Fitting a nanobody to the surface of AcpT

A surface that mixes greasy side chains with acidic ones and exposed backbone sets a binder two tasks. It must cover the nonpolar atoms closely, and it must compensate any polar group that it cuts off from water. The site considered here, on the 4'-phosphopantetheinyl transferase AcpT, is such a surface. The structures and binding outcomes below are all computed, with no affinity measurements to support them.

Target sequence: MYQVLLGKISSLSTDQWAQALSQYAPQGAQRARWLAGRGLLSRVLAPQPLPEIVYREQGKPVFADEYPLWFSVSHSEDDIALIISDEGDVGCSLEHIRPQENWPTLANAVFSNAEHDALEKETSENKLSTFWRIWTLKKAILKQRGGHSWQMVSIDSSAALHSTSQCRTGLLSLAVCTTTPFEITASLIHSVHAELAEK

Starting nanobody: QVQLQESGGGLVQAGGSLRLSCAASGSISSLHRLTWYRQAPGKQREWVATMGRNGRTYYASSVEGRFTLSRDNAKNTVYLQMNSLKPEDTAVYYCNLMERFKFYWGQGTQVTVSS

The predicted pose of the binder on its target:
């Protein structure tokens, strides 16, 4: 089973779930993202305690002691997404769909031949959106593996059609990579808002 | 809707065995993901073992090889067979059921392992 949540870092980093974790949060520029991400996890798992989170060799956060629940967090600007599953490793990638003048250079550096063919088949007006779809899919696969960004060149999203899915919601591209088949749609995304403690 | 009842706790000497049961009742049609937790006095509740929706079993490293999960679908019951018990296994054992990321808890059963 899969659950996908989407919200705002500026809102979620100060809610009751985030405030309960404030003493563990890093200082500095990463604090708000950390609080928003950990707060979302805590909210999904409530009232059970959030299990200890450790980092794999290349930095992917996971639950310690092989606790059998899997998650991935991604952010872009003020937007943050969480996927959580009880079926195995997951990855998610969230990107703003925006003009990118150097997208052909980026594609030339990291896209496979099959991914280039997909771009070449698109009309001029669709190439940018196809670039972002492929880019987001490749990052979701990388996030599932827990790999470094330089490994993007070795990932072929066209070879992962049964384990990946992507949708657009507003100005966002959201892709997931999952152990079992899962098709993400805008209607399956749970938009979440800050919750303050009530009396 | 869903109610969980733990049973089978008690006092046992180190090296002994106990079998815990978690029986589910209410509006749930079958057991999905069922997890055992334990809590010793003055400590946080810790994960022990999980039976996933597909029947896969997962164990905390502290109990792996000593504890075994099994399920009786006709009775909506999951069992935790605890062998080679140690004094550090002394705790209240709680079962937890997750359905669609909603969590249901039992009241717990006491396990005491004397040295």
């Amino acid at each position: 089973m899969y659950q996908v949540l989407l919200g705002k870092i500026s809102s979620l980093s100060t809610d009751q779930w985030a405030q309960a974790l404030s003493q563990y949060a890093p200082q500095g520029a990463q604090r708000a993202r950390w609080l928003a991400g950990r707060g979302l996890l805590s909210r999904v798992l409530a009232p059970q305690p959030l299990p200890e989170i450790v980092y794999r060799e290349q930095g992917k956060p996971v639950f310690a002691d092989e606790y059998p629940l899997w998650f991935s967090v991604s952010h872009s600007e003020d937007d943050i997404a969480l996927i959580i599953s009880d079926e195995g490793d997951v990855g998610c990638s969230l990107e703003h769909i925006r003009p990118q003048e150097n997208w052909p250079t980026l594609a030339n550096a990291v896209f496979s031949n099959a991914e280039h063919d997909a771009l070449e088949k698109e009309t001029s007006e669709n190439k940018l959106s196809t670039f972002w779809r492929i880019w987001t899919l490749k990052k979701a696969i990388l996030k599932q593996r827990g790999g470094h960004s330089w490994q993007m060149v070795s990932i072929d999203s066209s070879a992962a059609l049964h384990s990946t899915s992507q949708c657009r919601t507003g100005l966002l591209s959201l892709a997931v990579c999952t152990t079992t088949p899962f098709e993400i749609t805008a209607s399956l995304i749970h938009s979440v808002h800050a919750e303050l403690a009530e009396k | 809707q869903v109610q969980l009842q733990e049973s089978g706790g008690g006092l046992v000497q180190a090296g002994g065995s106990l079998r815990l049961s978690c029986a589910a009742s209410g509006s749930i049609s079958s057991l999905h993901r069922l997890t055992w937790y334990r809590q010793a006095p003055g400590k946080q509740r810790e994960w022990v073992a999980t039976m996933g929706r597909n029947g896969r079993t997962y164990y905390a490293s502290s109990v792996e090889g000593r504890f075994t999960l099994s399920r009786d679908n006709a009775k909506n019951t999951v069992y935790l067979q605890m062998n080679s018990l140690k004094p550090e296994d002394t705790a209240v054992y709680y079962c937890n059921l997750m359905e669609r990321f909603k969590f249901y808890w039992g009241q717990g059963t006491q396990v005491t392992v004397s040295s």

Residues are numbered sequentially along each chain, not by an antibody convention. The site joins the target's N-terminus, a helix end at Val44 and Leu45, a strand carrying Ile84, and the stretch from Asp65 to Trp70. The nanobody meets it with its three variable loops, CDR1 to CDR3, and part of its framework. Replacements are always in the nanobody, and each variant is compared with the parent sequence, the best design up to that point.

1. Asparagine in place of His32, leucine in place of Gly52 and tryptophan in place of Phe103 give a variant that comes out ahead in the prediction. In CDR3, Trp103 lies against the target's Leu45 and Gln48 as phenylalanine does, and adds a hydrogen bond to the backbone of Val44, for which its indole NH is suited. In CDR2, Leu52 reaches the target's Trp70, where glycine offers nothing. Position 32, in CDR1, has no lasting contact before or after. The gains appear to outweigh the loss of the nanobody's Arg53 contacts, namely packing on Met1 and salt bridges to Asp86 and Glu87. The credit cannot be divided, and all three replacements enter the parent sequence.

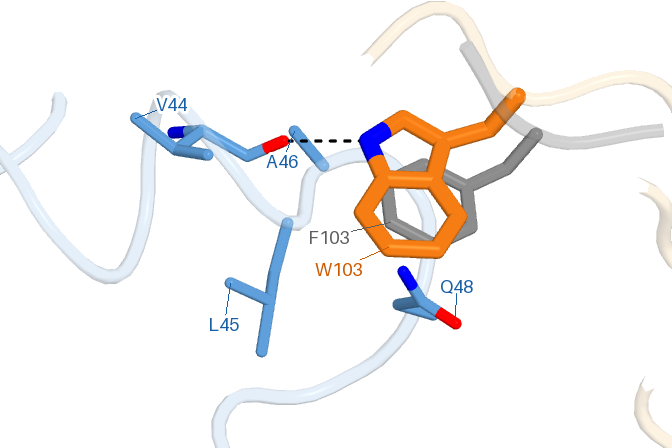
Tryptophan in place of Phe103 near the target's Val44, Leu45 and Gln48, with the old side chain gray, the new one orange and target residues blue. Each close-up shows one of several predicted models, with close polar atoms joined by dashes; some don't hold up in repeat predictions, and the text doesn't count them.

2. With lysine in place of Leu52, glutamine in place of Glu99 and serine in place of Arg100, the variant comes out far behind in the prediction. No dependable binding position emerges. In the parent sequence, Leu52 covers the target's Trp70 and Arg100 of CDR3 rests on Met1, while Glu99 has no steady partner. A charge beside Trp70 or a shortened side chain at Met1 could each spoil nonpolar packing.

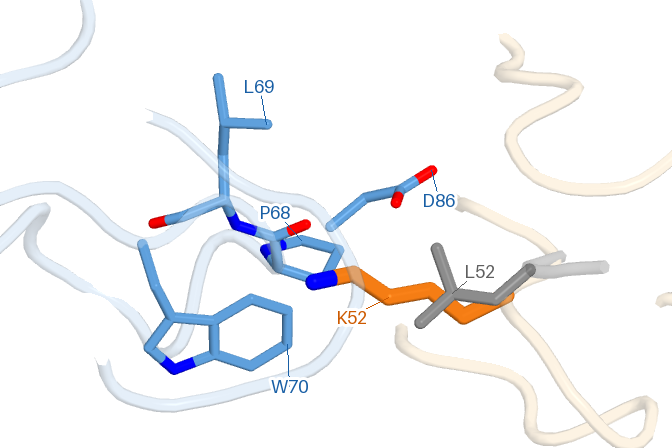
Lysine in place of Leu52, overlaid on the parent's pose near the target's Pro68, Trp70 and Asp86.

3. Leucine in place of Phe101, in CDR3, puts the variant far behind in the prediction. The phenyl ring touches the target's Met1, Tyr2, Gln3 and Ile84, whereas leucine retains only Gln3. Elsewhere, the nanobody's Arg33 loses its packing on Pro68, Met98 leaves Asp86, and Leu52 shifts from Trp70 to Asp86. Hydrophobicity alone is evidently insufficient: a broad ring seems to seat the rest of the interface.

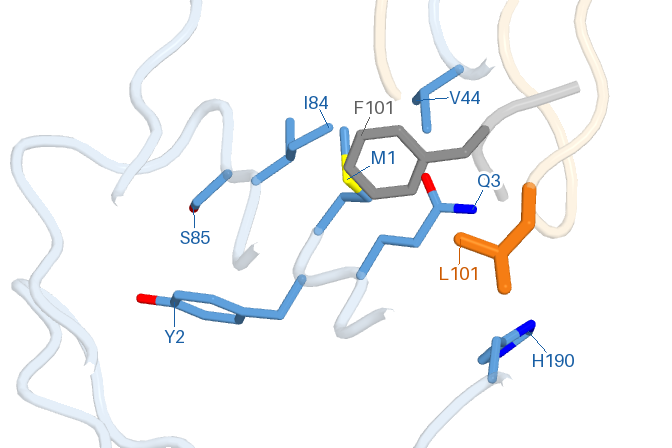
Leucine in place of Phe101 among the target's Met1, Tyr2, Gln3 and Ile84.

4. Tryptophan in place of Asn96, at the base of CDR3, also comes out far behind in the prediction. The asparagine only grazes the target's Gln48, and the variant has no reliable placement. A bulky indole may crowd the interface or disturb the loop, though so slight an original contact explains little.

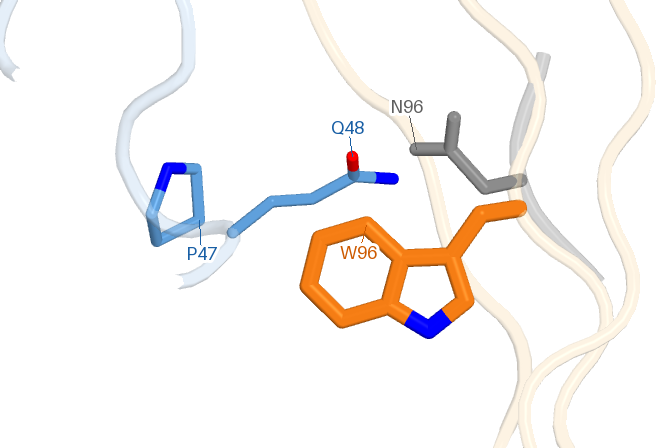
Tryptophan in place of Asn96 near the target's Pro47 and Gln48.

5. The next variant has phenylalanine in place of Tyr58 and tyrosine in place of Phe101. The prediction leaves it far behind, without a convincing complex. In the parent sequence, Tyr58 of CDR2 lies on the target's Pro68 and Phe101 sits between the N-terminus and Ile84. Both rings survive, but one loses a hydroxyl and the other gains one. A hydroxyl buried without a partner at 101 would be costly, although either replacement could be responsible.

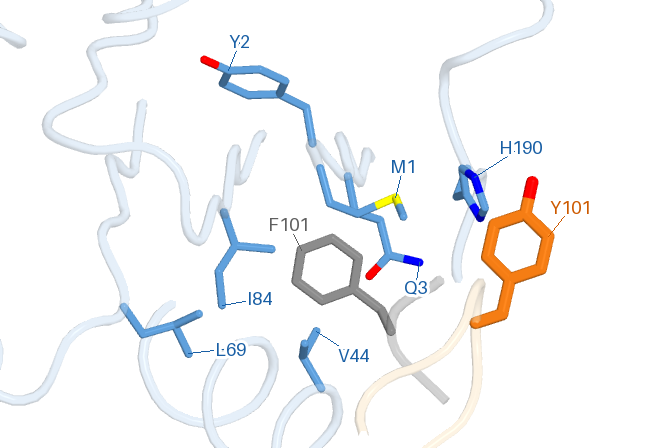
Tyrosine in place of Phe101, overlaid on the parent's pose near the target's Met1, Tyr2, Gln3 and Ile84.

6. Isoleucine in place of Phe101 comes out far behind in the prediction. The ring's contacts with the target's N-terminus and Ile84 give way to no well-defined arrangement. As with leucine, the likely reason is that a branched aliphatic group cannot span the same area as a flat ring.

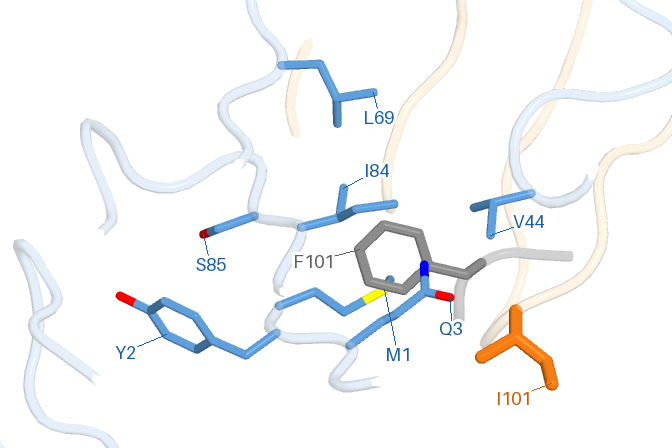
Isoleucine in place of Phe101 near the target's Met1, Gln3, Val44 and Ile84.

7. Combining isoleucine in place of Leu52 with phenylalanine in place of Tyr58 sends the variant far behind in the prediction. Ile52 gives up the target's Trp70 and merely brushes Asp86, while Phe58 keeps Pro68 and picks up Trp70. Branching closer to the backbone may deny isoleucine the reach of leucine. However, Phe58 also occurs in variant 5, so the missing hydroxyl remains a suspect.

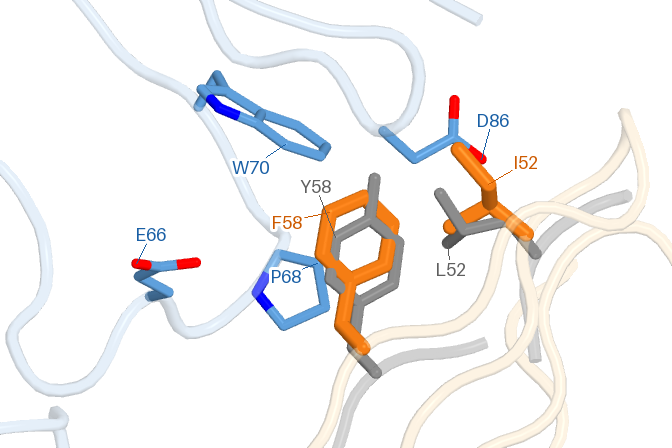
Isoleucine in place of Leu52 and phenylalanine in place of Tyr58, near the target's Pro68, Trp70 and Asp86.

8. This variant carries methionine in place of Arg33, arginine in place of Met98 and tryptophan in place of Arg100, and it comes out far behind in the prediction. No trustworthy pose is obtained. In the parent sequence, Arg33 of CDR1 packs on the target's Pro68 and hydrogen-bonds to its backbone, Met98 of CDR3 touches Asp86, and Arg100 touches Met1. Arginine near an aspartate might seem attractive, but a salt bridge needs suitable geometry as well as opposite charges. No single replacement can be blamed.

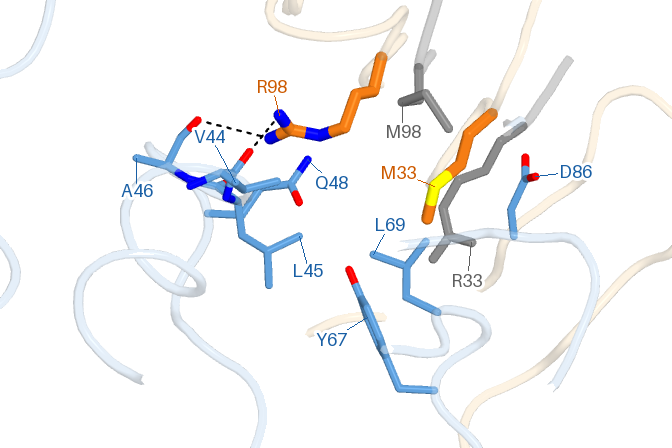
Methionine in place of Arg33 and arginine in place of Met98, near the target's Tyr67, Leu69 and Asp86.

9. Isoleucine in place of Thr50, arginine in place of Leu52 and arginine in place of Phe101 together fall far behind in the prediction. The original residues cover the target's Pro68, Trp70 and N-terminal patch, respectively, and the variant finds no settled position. Burying charged guanidinium groups against largely nonpolar surfaces is a plausible cause. The effect of Ile50, in CDR2, cannot be separated out.

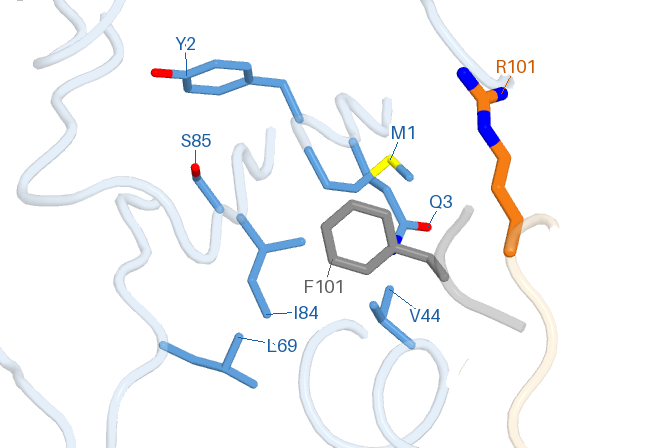
Arginine in place of Phe101 near the target's Met1, Val44, Leu69 and Ile84.

10. With arginine in place of Tyr58 and valine in place of Asn96, the prediction again has the variant far behind. Its placement is uncertain. Aromatic faces stack well against proline, so removing the tyrosine from the target's Pro68 may matter. Valine also changes the polarity of the position next to Gln48, and could share the responsibility.

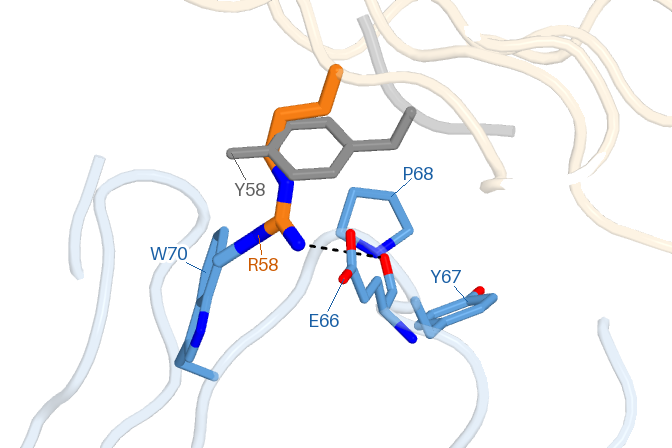
Arginine in place of Tyr58 near the target's Glu66, Pro68 and Trp70.

11. Lysine in place of Arg100, tyrosine in place of Phe101 and tyrosine in place of Trp103 yield a variant that comes out far behind in the prediction. The nanobody docks differently. Lys100 leaves the target's Met1 and skims Ser187 and Leu188, while Tyr101 moves to His190. Tyr103 abandons Val44, Leu45 and Gln48 to pack on Met1 and Tyr2, hydrogen-bonding to the Tyr2 backbone. Individually conservative replacements can thus add up to a different modelled complex.

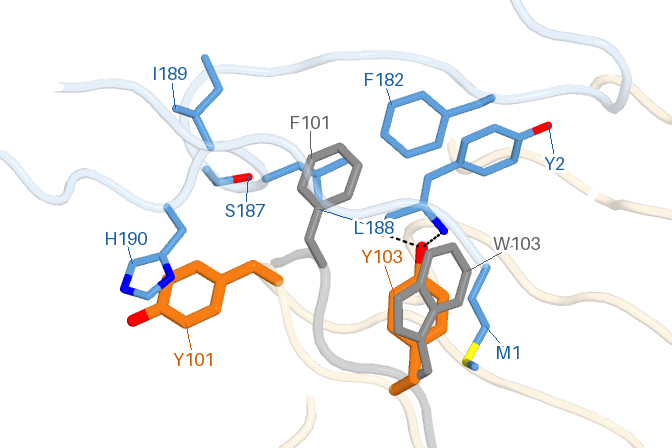
Tyrosines in place of Phe101 and Trp103, with the parent overlaid on the variant's pose, near the target's Met1, Tyr2 and His190.

12. Proline in place of Arg33 ends up far behind in the prediction. Arginine's packing and hydrogen bond at the target's Pro68 are removed, and no credible complex forms. Proline also lacks a backbone NH and restricts the chain, so the cause may be distortion of CDR1 more than the loss of arginine itself.

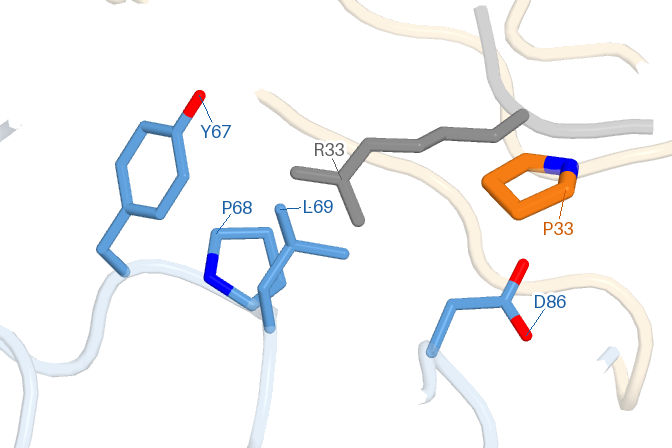
Proline in place of Arg33 near the target's Pro68, Leu69 and Asp86.

13. Proline in place of Tyr58, paired with glycine in place of Asn96, comes out far behind in the prediction. The ring over the target's Pro68 and the light touch on Gln48 are both removed, and the pose is unresolved. Proline and glycine tend to destabilize strands, so the nanobody's own structure may suffer too.

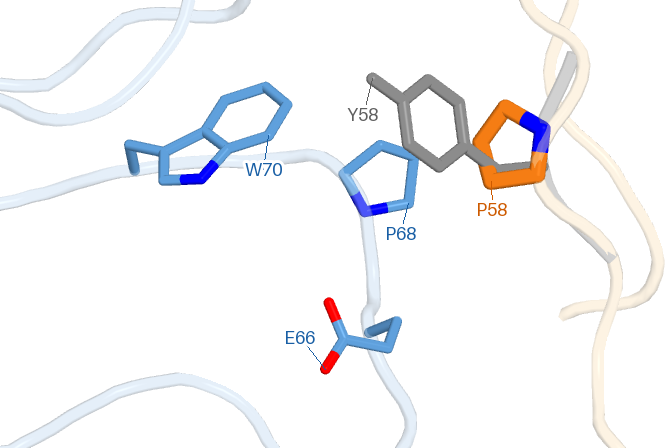
Proline in place of Tyr58, overlaid on the parent's pose near the target's Glu66, Pro68 and Trp70.

14. Tryptophan in place of Phe101 comes out ahead in the prediction. The indole keeps the target's Met1, Tyr2, Gln3 and Ile84, extends to Val44, Leu69 and Ser85, and the residue forms a hydrogen bond to the Tyr2 backbone. As the sole replacement, it earns the credit. The larger flat ring probably fills space that phenylalanine leaves open and that leucine and isoleucine cover poorly. This variant becomes the parent sequence.

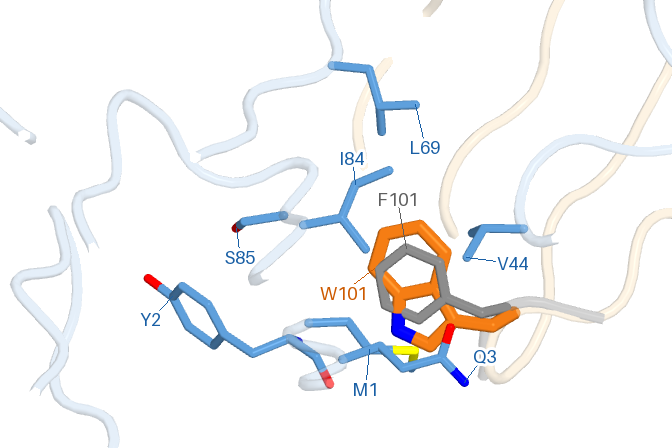
Tryptophan in place of Phe101 among the target's Met1, Tyr2, Val44, Leu69 and Ile84.

15. Alanine in place of Leu31, in CDR1, leaves the variant behind in the prediction. Neither side chain makes steady contact with the target, so the effect is presumably indirect. The nanobody's Asn32 gains Met1 and Arg33 gains Leu69, while framework Trp47 loses Asp65. These shifts do not clearly account for the decline.

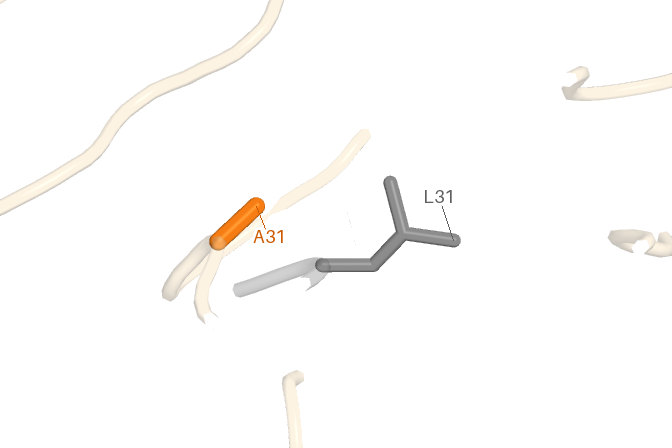
Alanine in place of Leu31, with no target residue near enough to be drawn.

16. Alanine in place of Leu31 together with methionine in place of Arg33 comes out ahead in the prediction. Ala31 still has no steady contact. Met33 trades arginine's packing and hydrogen bond at the target's Pro68 for packing on Leu69, a good match for a flexible, nonpolar side chain. The nanobody's Asn32 now touches Met1 and hydrogen-bonds to Asp86, and Leu52 gains Pro68, although Trp101 loses its bond to Tyr2. Comparison with variant 15 credits methionine, at least when Ala31 is present. Both replacements are kept.

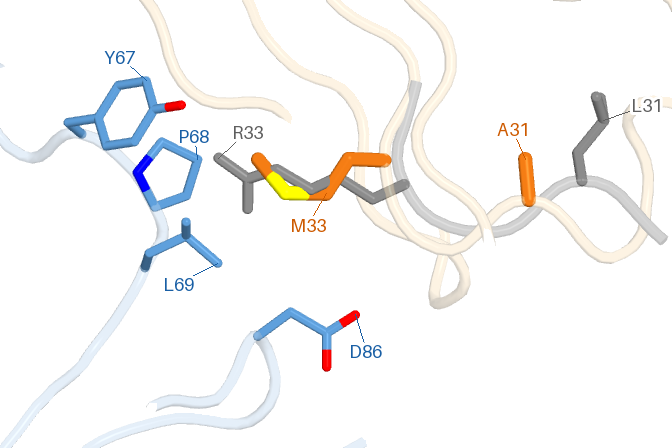
Alanine in place of Leu31 and methionine in place of Arg33, near the target's Pro68, Leu69 and Asp86.

Variant 16 is the best design overall. It comes out far ahead of the starting nanobody in the prediction, and its interface is modelled with confidence.

Final nanobody: QVQLQESGGGLVQAGGSLRLSCAASGSISSANMLTWYRQAPGKQREWVATMLRNGRTYYASSVEGRFTLSRDNAKNTVYLQMNSLKPEDTAVYYCNLMERWKWYWGQGTQVTVSS

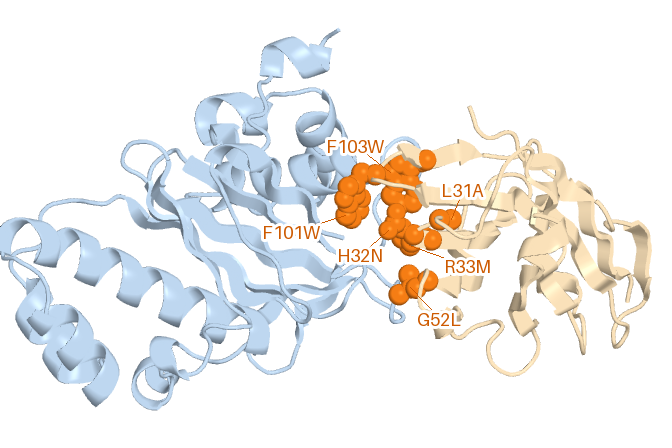
The final complex, with the target pale blue, the nanobody pale orange and the side chains that differ from the start as orange spheres.

The predictions favor, above all, a large aromatic side chain at nanobody position 101, where tryptophan spans the target's N-terminus, Val44, Leu69 and Ile84. The preferred design also has tryptophan at 103, combining packing on Leu45 and Gln48 with a hydrogen bond to the Val44 backbone, and leucine at 52 and tyrosine at 58 over Pro68 and Trp70. These three choices are less certain, since none is tested alone. Methionine at 33, accompanied by Ala31, suits the target's Leu69.

Around this largely nonpolar core, the modelled hydrogen bonds run from the nanobody's Asn32 to Asp86, Tyr37 to Tyr67 and Ser61 to Asp65. Framework Trp47 lies along the target's Asp65 to Pro68, and Met98 and Arg100 rest on Met1. The predictions argue against leucine or isoleucine at 101, tryptophan at 96 and proline at 33. More tentatively, because the evidence comes from combined replacements, they also discourage tyrosine at 101, positive charge at 52 or 101, and any departure from tyrosine at 58.